User: The target is the bacterial glycine cleavage system H protein: MEGNAALSDIDTPADLLYTPEHEWVQRTGPATVRIGITDYAQTQLGDVVFVQLPAIGDSVTAGESLGEVESTKSVSDVFSPLTAKVVAVNEDLDSEPEKVNSGPYTGGWLIELEVASSEALDAALAPMLDAAGYALITAE

The starting design is a 64-residue minibinder: DYEMLKRFIEELEKFLRRAGKALTKLIEKDPDETPEELIKLFQRMFPRFLEREIKAIKKALAKQ

Modelled complex:
């Protein structure tokens, strides 16, 4: 079978939430989430060569860039979907940034964030897109 | 604040090490890669690192 990278082959897991800026969000605890970029985004970006992320303990602000993913072709800002504290970063990306390409939803995750409470997280997640809503963004 | 300066120096060292790894991998992928192209990549990465570090430090000081 030909390894076709057609847009219809883009993976958009049904159990994640999404932003219009091509980030995915996975709830990992009462007040915690994991963040990455979508399969669509990594496909558009190309071969990832460098990832810049904040340090553990830093604060990030909803709607502002928290970091970037750089490819040989271009650079993409990663926008924080939440106002939160950084509690983990994917250190594998220091030496293996290509994991963003090969497993955007698995080994290619970027950062974990913690908000003030589960209620604050519920409120922040409520307006995010489900997989069907995100698929409409990428169909244009 | 001494601790904020120490944080900056540590983050800078990590950034330079990580940027060096990225540049080295590019040379290994394309042995004909020019110094100009490597410099362009670094010139894209370093200001963004500085901007993020300054913002993080300002936020940390505001929370004291």

Where does it sit?

Advisor: Its two helices lie across target strands carrying V49, F50 and Q52. Nonpolar binder side chains gather around F50, while arginines and lysines reach the surrounding target acids, including D58, E64, E68, E70, D77 and D94. All structures and binding effects here are computed, not measured. Each mutant is compared with the reference, the best design so far.

User: What do M45F and K59R in helix 2 do?

Advisor: They are predicted to improve binding, and this mutant becomes the reference. F45 keeps methionine's contact with target F50 and its backbone hydrogen bond to target Q52, and also rests against target E70. R59 retains hydrogen bonds to target S59 and T61 and adds a salt bridge to E64. Either the broader ring or the new charge pair could be responsible.

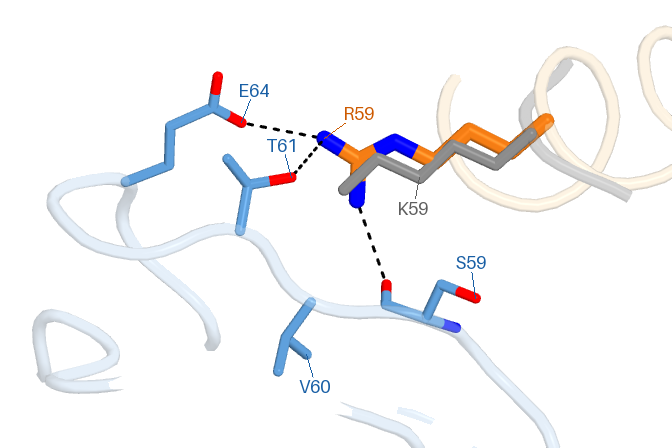
K59R is shown with target S59, V60, T61 and E64, with the old side chain gray, the new one orange and target residues blue. Each close-up shows one of several predicted models, with close polar atoms joined by dashes; the discussion ignores those that don't recur across predictions.

User: What about E11R in helix 1?

Advisor: It ranks far worse. E11 only grazes target A55, yet with arginine the binder cannot be placed reliably. So slight a contact does not explain the loss.

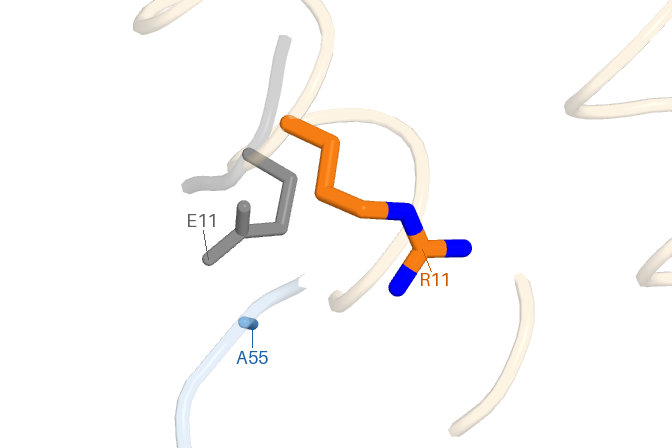
E11R is shown with target A55.

User: And A56R with L61E, both in helix 2?

Advisor: Predicted binding is greatly reduced. A56 just brushes target D58, while L61 and both new residues have no lasting target contact. Elsewhere, binder A19 and A22 come away from target F50, suggesting an indirect disturbance that cannot be assigned to either replacement.

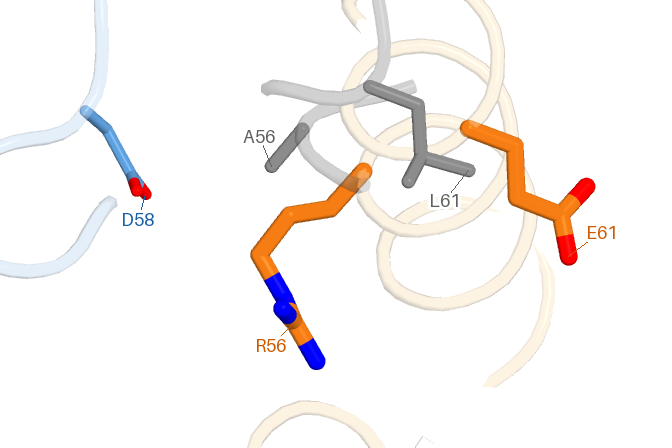
A56R and L61E are shown with target D58.

User: How does R7M in helix 1 fare?

Advisor: It is a large predicted loss. R7 forms a salt bridge with target D58, and the mutant has no dependable placement. Methionine is long but uncharged, so the positive charge probably matters here.

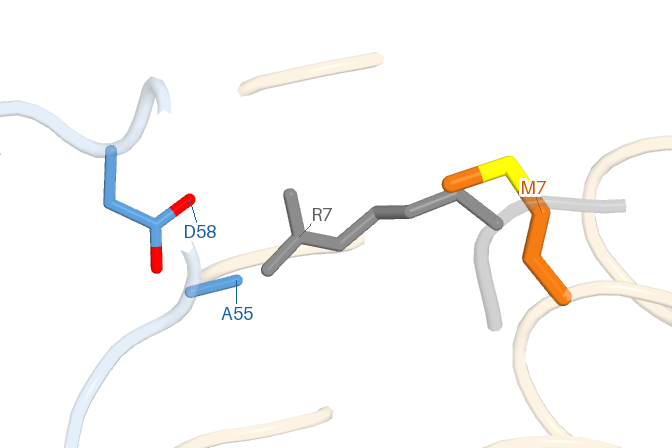
R7M is shown with target A55 and D58.

User: What if E11R is paired with F46L in helix 2?

Advisor: The pair ranks far worse, and its position on the target is uncertain. Binder F46 has no regular target contact to lose. E11R alone already gives a large predicted loss, so this says little about F46L.

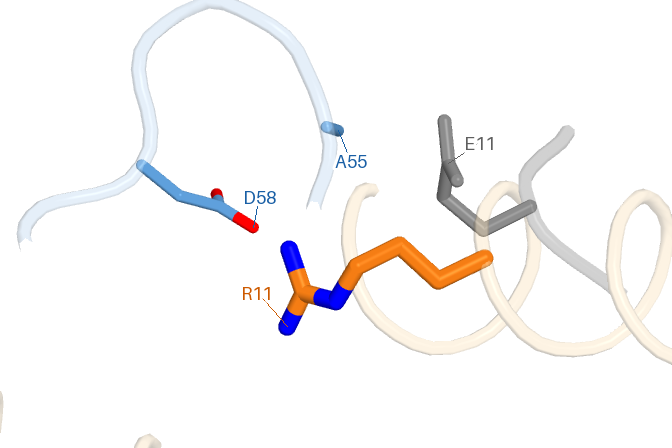
E11R appears with target A55 and D58.

User: What happens with R18M in helix 1 and L41R in helix 2?

Advisor: They are expected to hurt badly, and no reliable complex emerges. In the reference, R18 lies against target F50, forms a salt bridge with D94 and hydrogen bonds to the V51 backbone, while L41 touches target T72. Methionine cannot make those polar links, and R41 puts charge where a nonpolar side chain sits. Either could contribute.

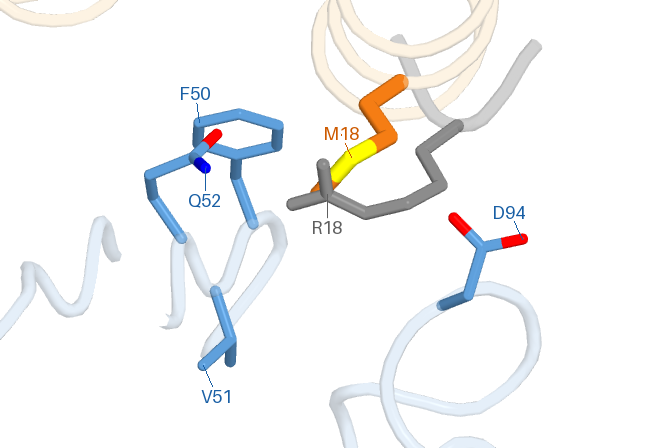
R18M is shown with target F50, V51, Q52 and D94.

User: How about R48K and R52K in helix 2?

Advisor: They are predicted to impair binding severely, leaving the placement unresolved. R48 pairs with target E68 and D77, while R52 pairs with E68 and hydrogen bonds to target Q52. Lysine keeps the charge, so arginine's reach and broad hydrogen-bonding tip seem to matter at one or both positions.

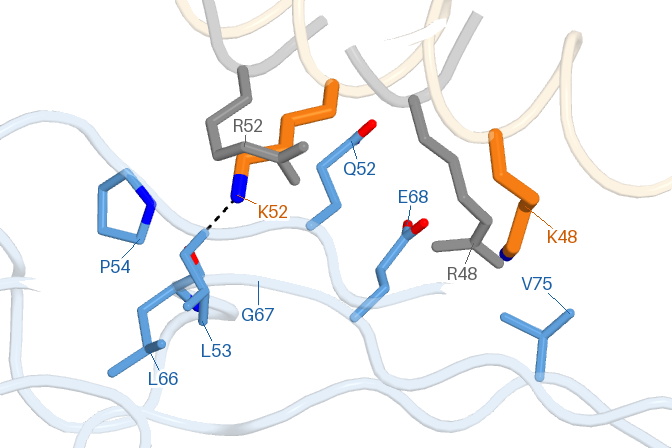
R48K and R52K are shown with target residues including Q52, P54, E68 and V75.

User: And F45L with K63A, also in helix 2?

Advisor: This mutant ranks far worse and has no trustworthy fit. It gives up the ring that meets target F50 and E70, along with K63's hydrogen bond to target S59. Leucine may fill the ring's space poorly, but the two effects are not separated.

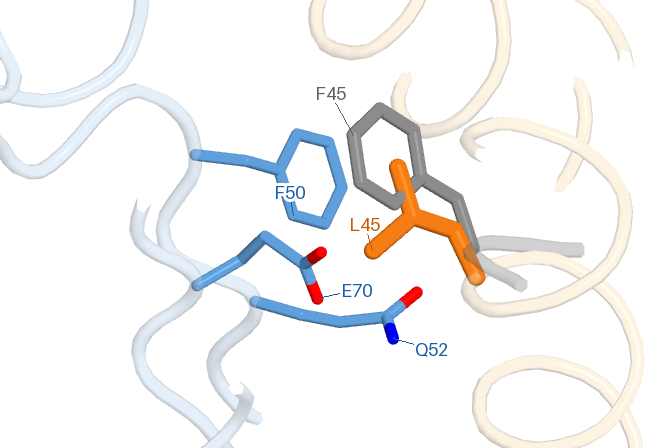
F45L is shown with target F50, Q52 and E70.

User: What do R18T and F45Y give?

Advisor: They give a large predicted loss, with no clear binding arrangement. Threonine is probably too short to replace R18's links to target V51 and D94, and tyrosine adds a hydroxyl near target F50 and E70. Both alter the cover around F50, so neither takes the blame alone.

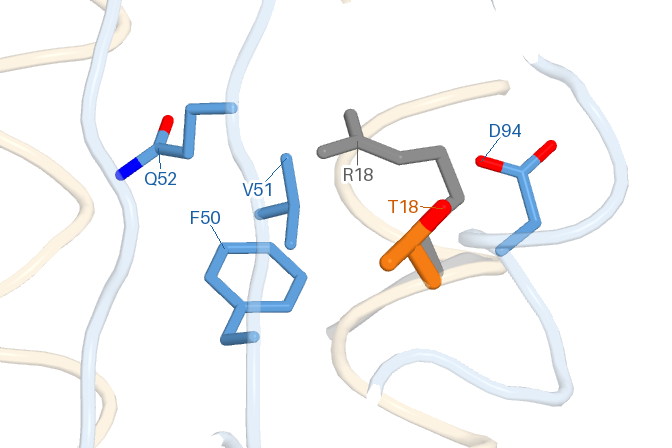
R18T is laid onto the earlier design's pose, with target F50, V51, Q52 and D94.

User: What about A19L in helix 1 with R59Q in helix 2?

Advisor: Predicted binding is sharply reduced, and the binder's placement is doubtful. A19 sits against target F50, where leucine might be too bulky. Neutral glutamine also cannot keep R59's salt bridge to target E64.

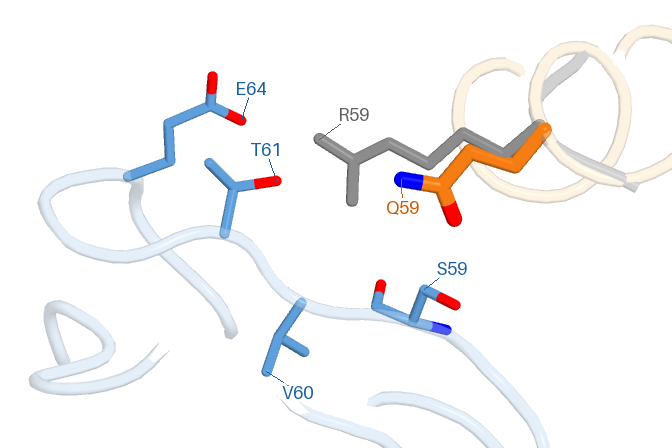
R59Q is laid onto the earlier design's pose, with target S59, V60, T61 and E64.

User: How do P47R and K63A in helix 2 fare?

Advisor: They bring a large predicted gain, and both enter the reference. Neither proline nor arginine at binder position 47 holds a target contact, and A63 drops the hydrogen bond to target S59. Meanwhile, binder R52 leaves target Q52 to hydrogen bond with S65 and the G67 backbone, and binder L26 meets target T72.

Proline disrupts helices, so removing it may let helix 2 settle better, though that replacement is not isolated. Since K63A is tolerated here, F45L becomes the likelier cause of the loss when those two are paired.

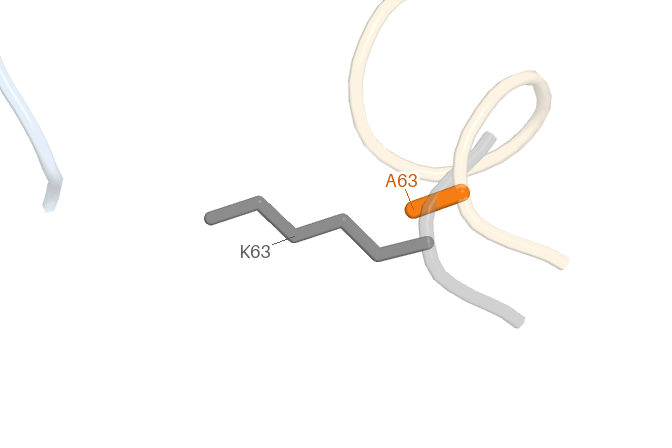
K63A is shown with the old binder laid onto the new pose and no target residue near enough to draw.

User: What about K25A in helix 1 together with F45Y?

Advisor: That pair is expected to hurt greatly, and it yields no credible placement. Alanine removes K25's salt bridge to target E98 and its hydrogen bond to the target S95 backbone. F45Y again appears in a losing pair, which casts suspicion on the hydroxyl without isolating it.

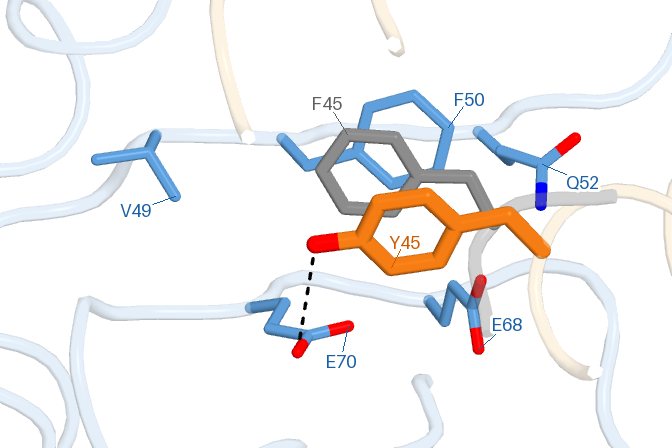
F45Y is shown with target V49, F50, Q52, E68 and E70.

User: And F15W in helix 1 with R48N in helix 2?

Advisor: The mutant ranks far worse. W15 still touches target F50, but N48 hydrogen bonds to target E70 in place of arginine's salt bridges to E68 and D77. The binder shifts, taking its A19 and A22 off F50 and separating its R7 from target D58. The larger ring, the missing charge or both could drive that movement.

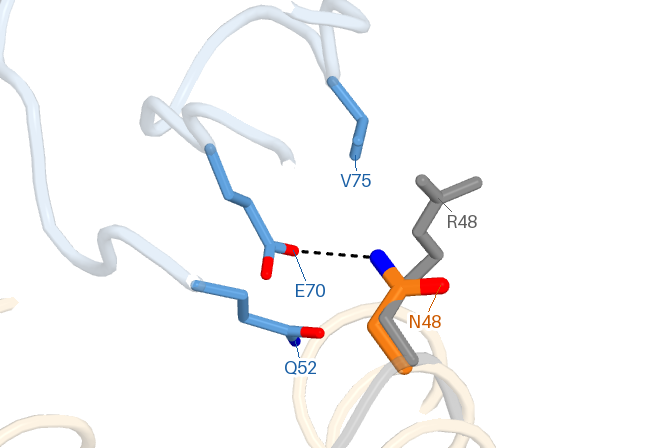
R48N is shown with target Q52, E70 and V75, with the old binder laid onto the new pose.

User: What do R48V and R59Y do?

Advisor: They are predicted to impair binding. V48 nestles against target Q52, E68 and V75 but cannot form salt bridges with E68 and D77. Y59 only skims target E64, which is R59's charge partner. The new packing apparently does not make up for the lost charge pairs.

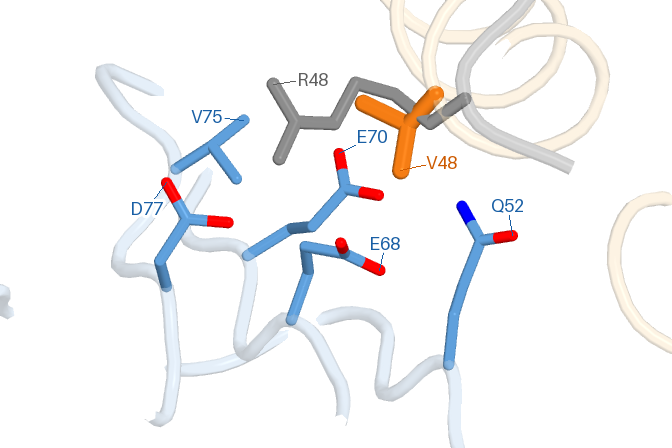
R48V is shown with target Q52, E68, E70, V75 and D77.

User: How about R18I with L41A?

Advisor: Predicted binding is reduced. I18 still lies against target F50 and D94 but loses the salt bridge and the hydrogen bond to target V51. A41 gives up a faint contact with target T72, and binder R44 loses its hydrogen bonds to the target backbone at S71 and T72. Packing alone may be insufficient at position 18, although L41A could share the cost.

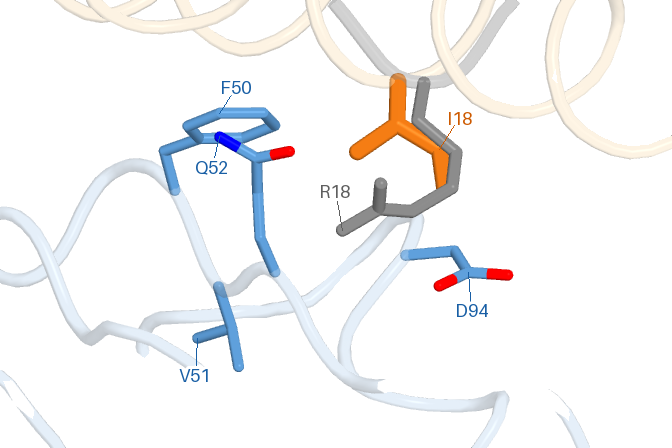
R18I is shown with target F50, V51, Q52 and D94.

User: What does A56R do by itself?

Advisor: It is expected to help, and it joins the reference. A56 has no persistent target contact, and R56 only just reaches target D58. Attraction to that acid is plausible, but no salt bridge appears. The result points to L61E as the problem in the earlier pairing, though the reference has changed since then.

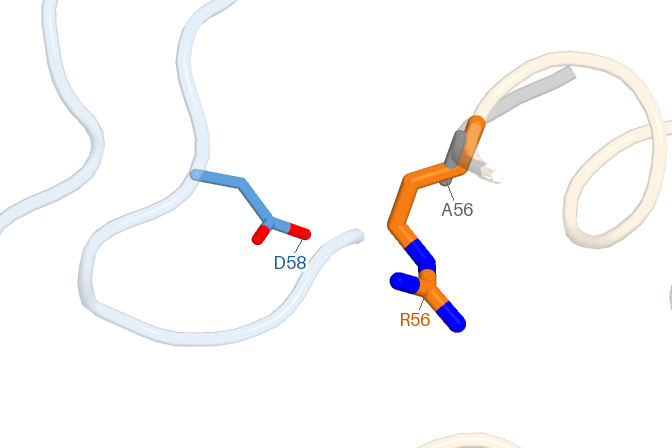
A56R is shown with target D58.

User: And K6R in helix 1?

Advisor: Predicted binding is essentially unchanged, so the reference keeps K6. Neither side chain engages the target consistently, and the charge stays the same.

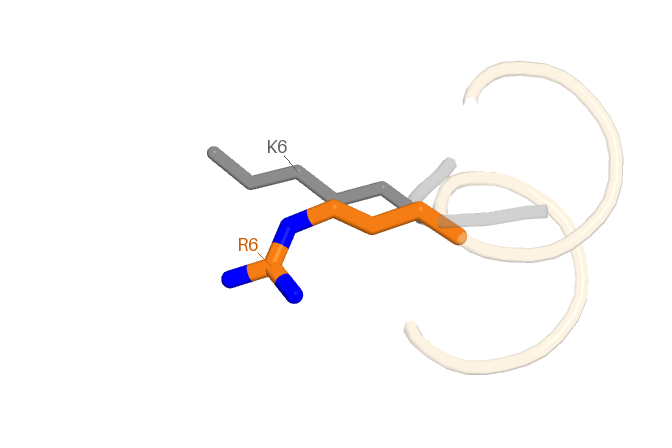
K6R is shown with no target residue near enough to draw.

User: What happens with R52E in helix 2?

Advisor: It is a large predicted loss. In the reference, R52 forms salt bridges with target E68 and D77 and hydrogen bonds to S65 and the G67 backbone. Glutamate keeps only a glancing contact with S65, and the two target acids probably repel it.

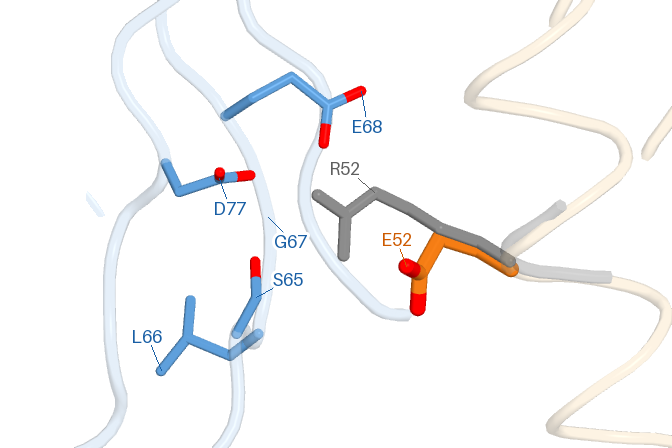
R52E is shown with target S65, L66, G67, E68 and D77.

User: How does T24E in helix 1 fare?

Advisor: It ranks about the same and is not carried forward. Neither threonine nor glutamate makes a sustained target contact, which may be why a negative charge is tolerated here.

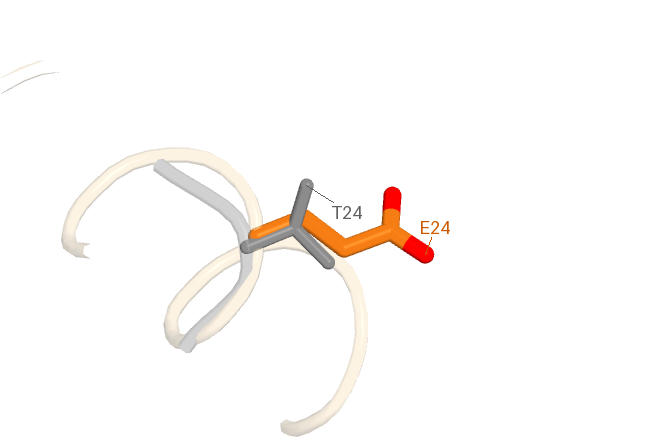
T24E is shown with no target residue close enough to include.

User: Which design is best overall?

Advisor: The one carrying M45F, P47R, A56R, K59R and K63A ranks far better than the start and has a confidently predicted interface. Its sequence is: DYEMLKRFIEELEKFLRRAGKALTKLIEKDPDETPEELIKLFQRFFRRFLEREIKRIKRALAAQ

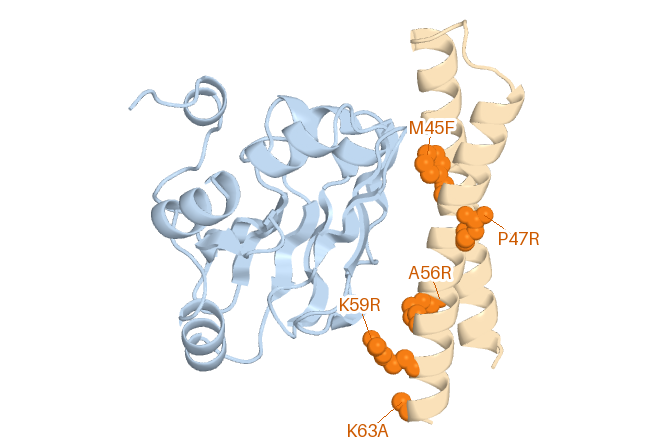
The final complex shows the target in pale blue and the binder in pale orange, with side chains that differ from the start as orange spheres.

User: What does this target want from a binder?

Advisor: The predictions favor a close nonpolar cover over target F50, surrounded by positive charges. Binder F15, A19, A22 and F45 form that cover, with L26 and L41 extending it toward target T72. The favored pattern is phenylalanine at 15 and 45 with small side chains at 19 and 22, though it rests on contacts and paired replacements.

Around it, binder R7 pairs with target D58, R18 with D94, R44 with E70, and R48 and R52 with E68 and D77. Single replacements support arginine most directly at 7 and 52. Binder K25 and K29 meet target E98 and D47, while binder K55 and R59 meet target E64. The predictions also favor arginine at 56 and, less certainly, a second helix free of proline.

They argue against neutralizing or reversing the charges facing these acids, shortening both 48 and 52 to lysine, and possibly adding bulk or a hydroxyl around target F50. Arginine is not favored everywhere, since it makes no clear difference at binder position 6 and is expected to hurt greatly at 11. Positive charge is best supported where it faces a target acid.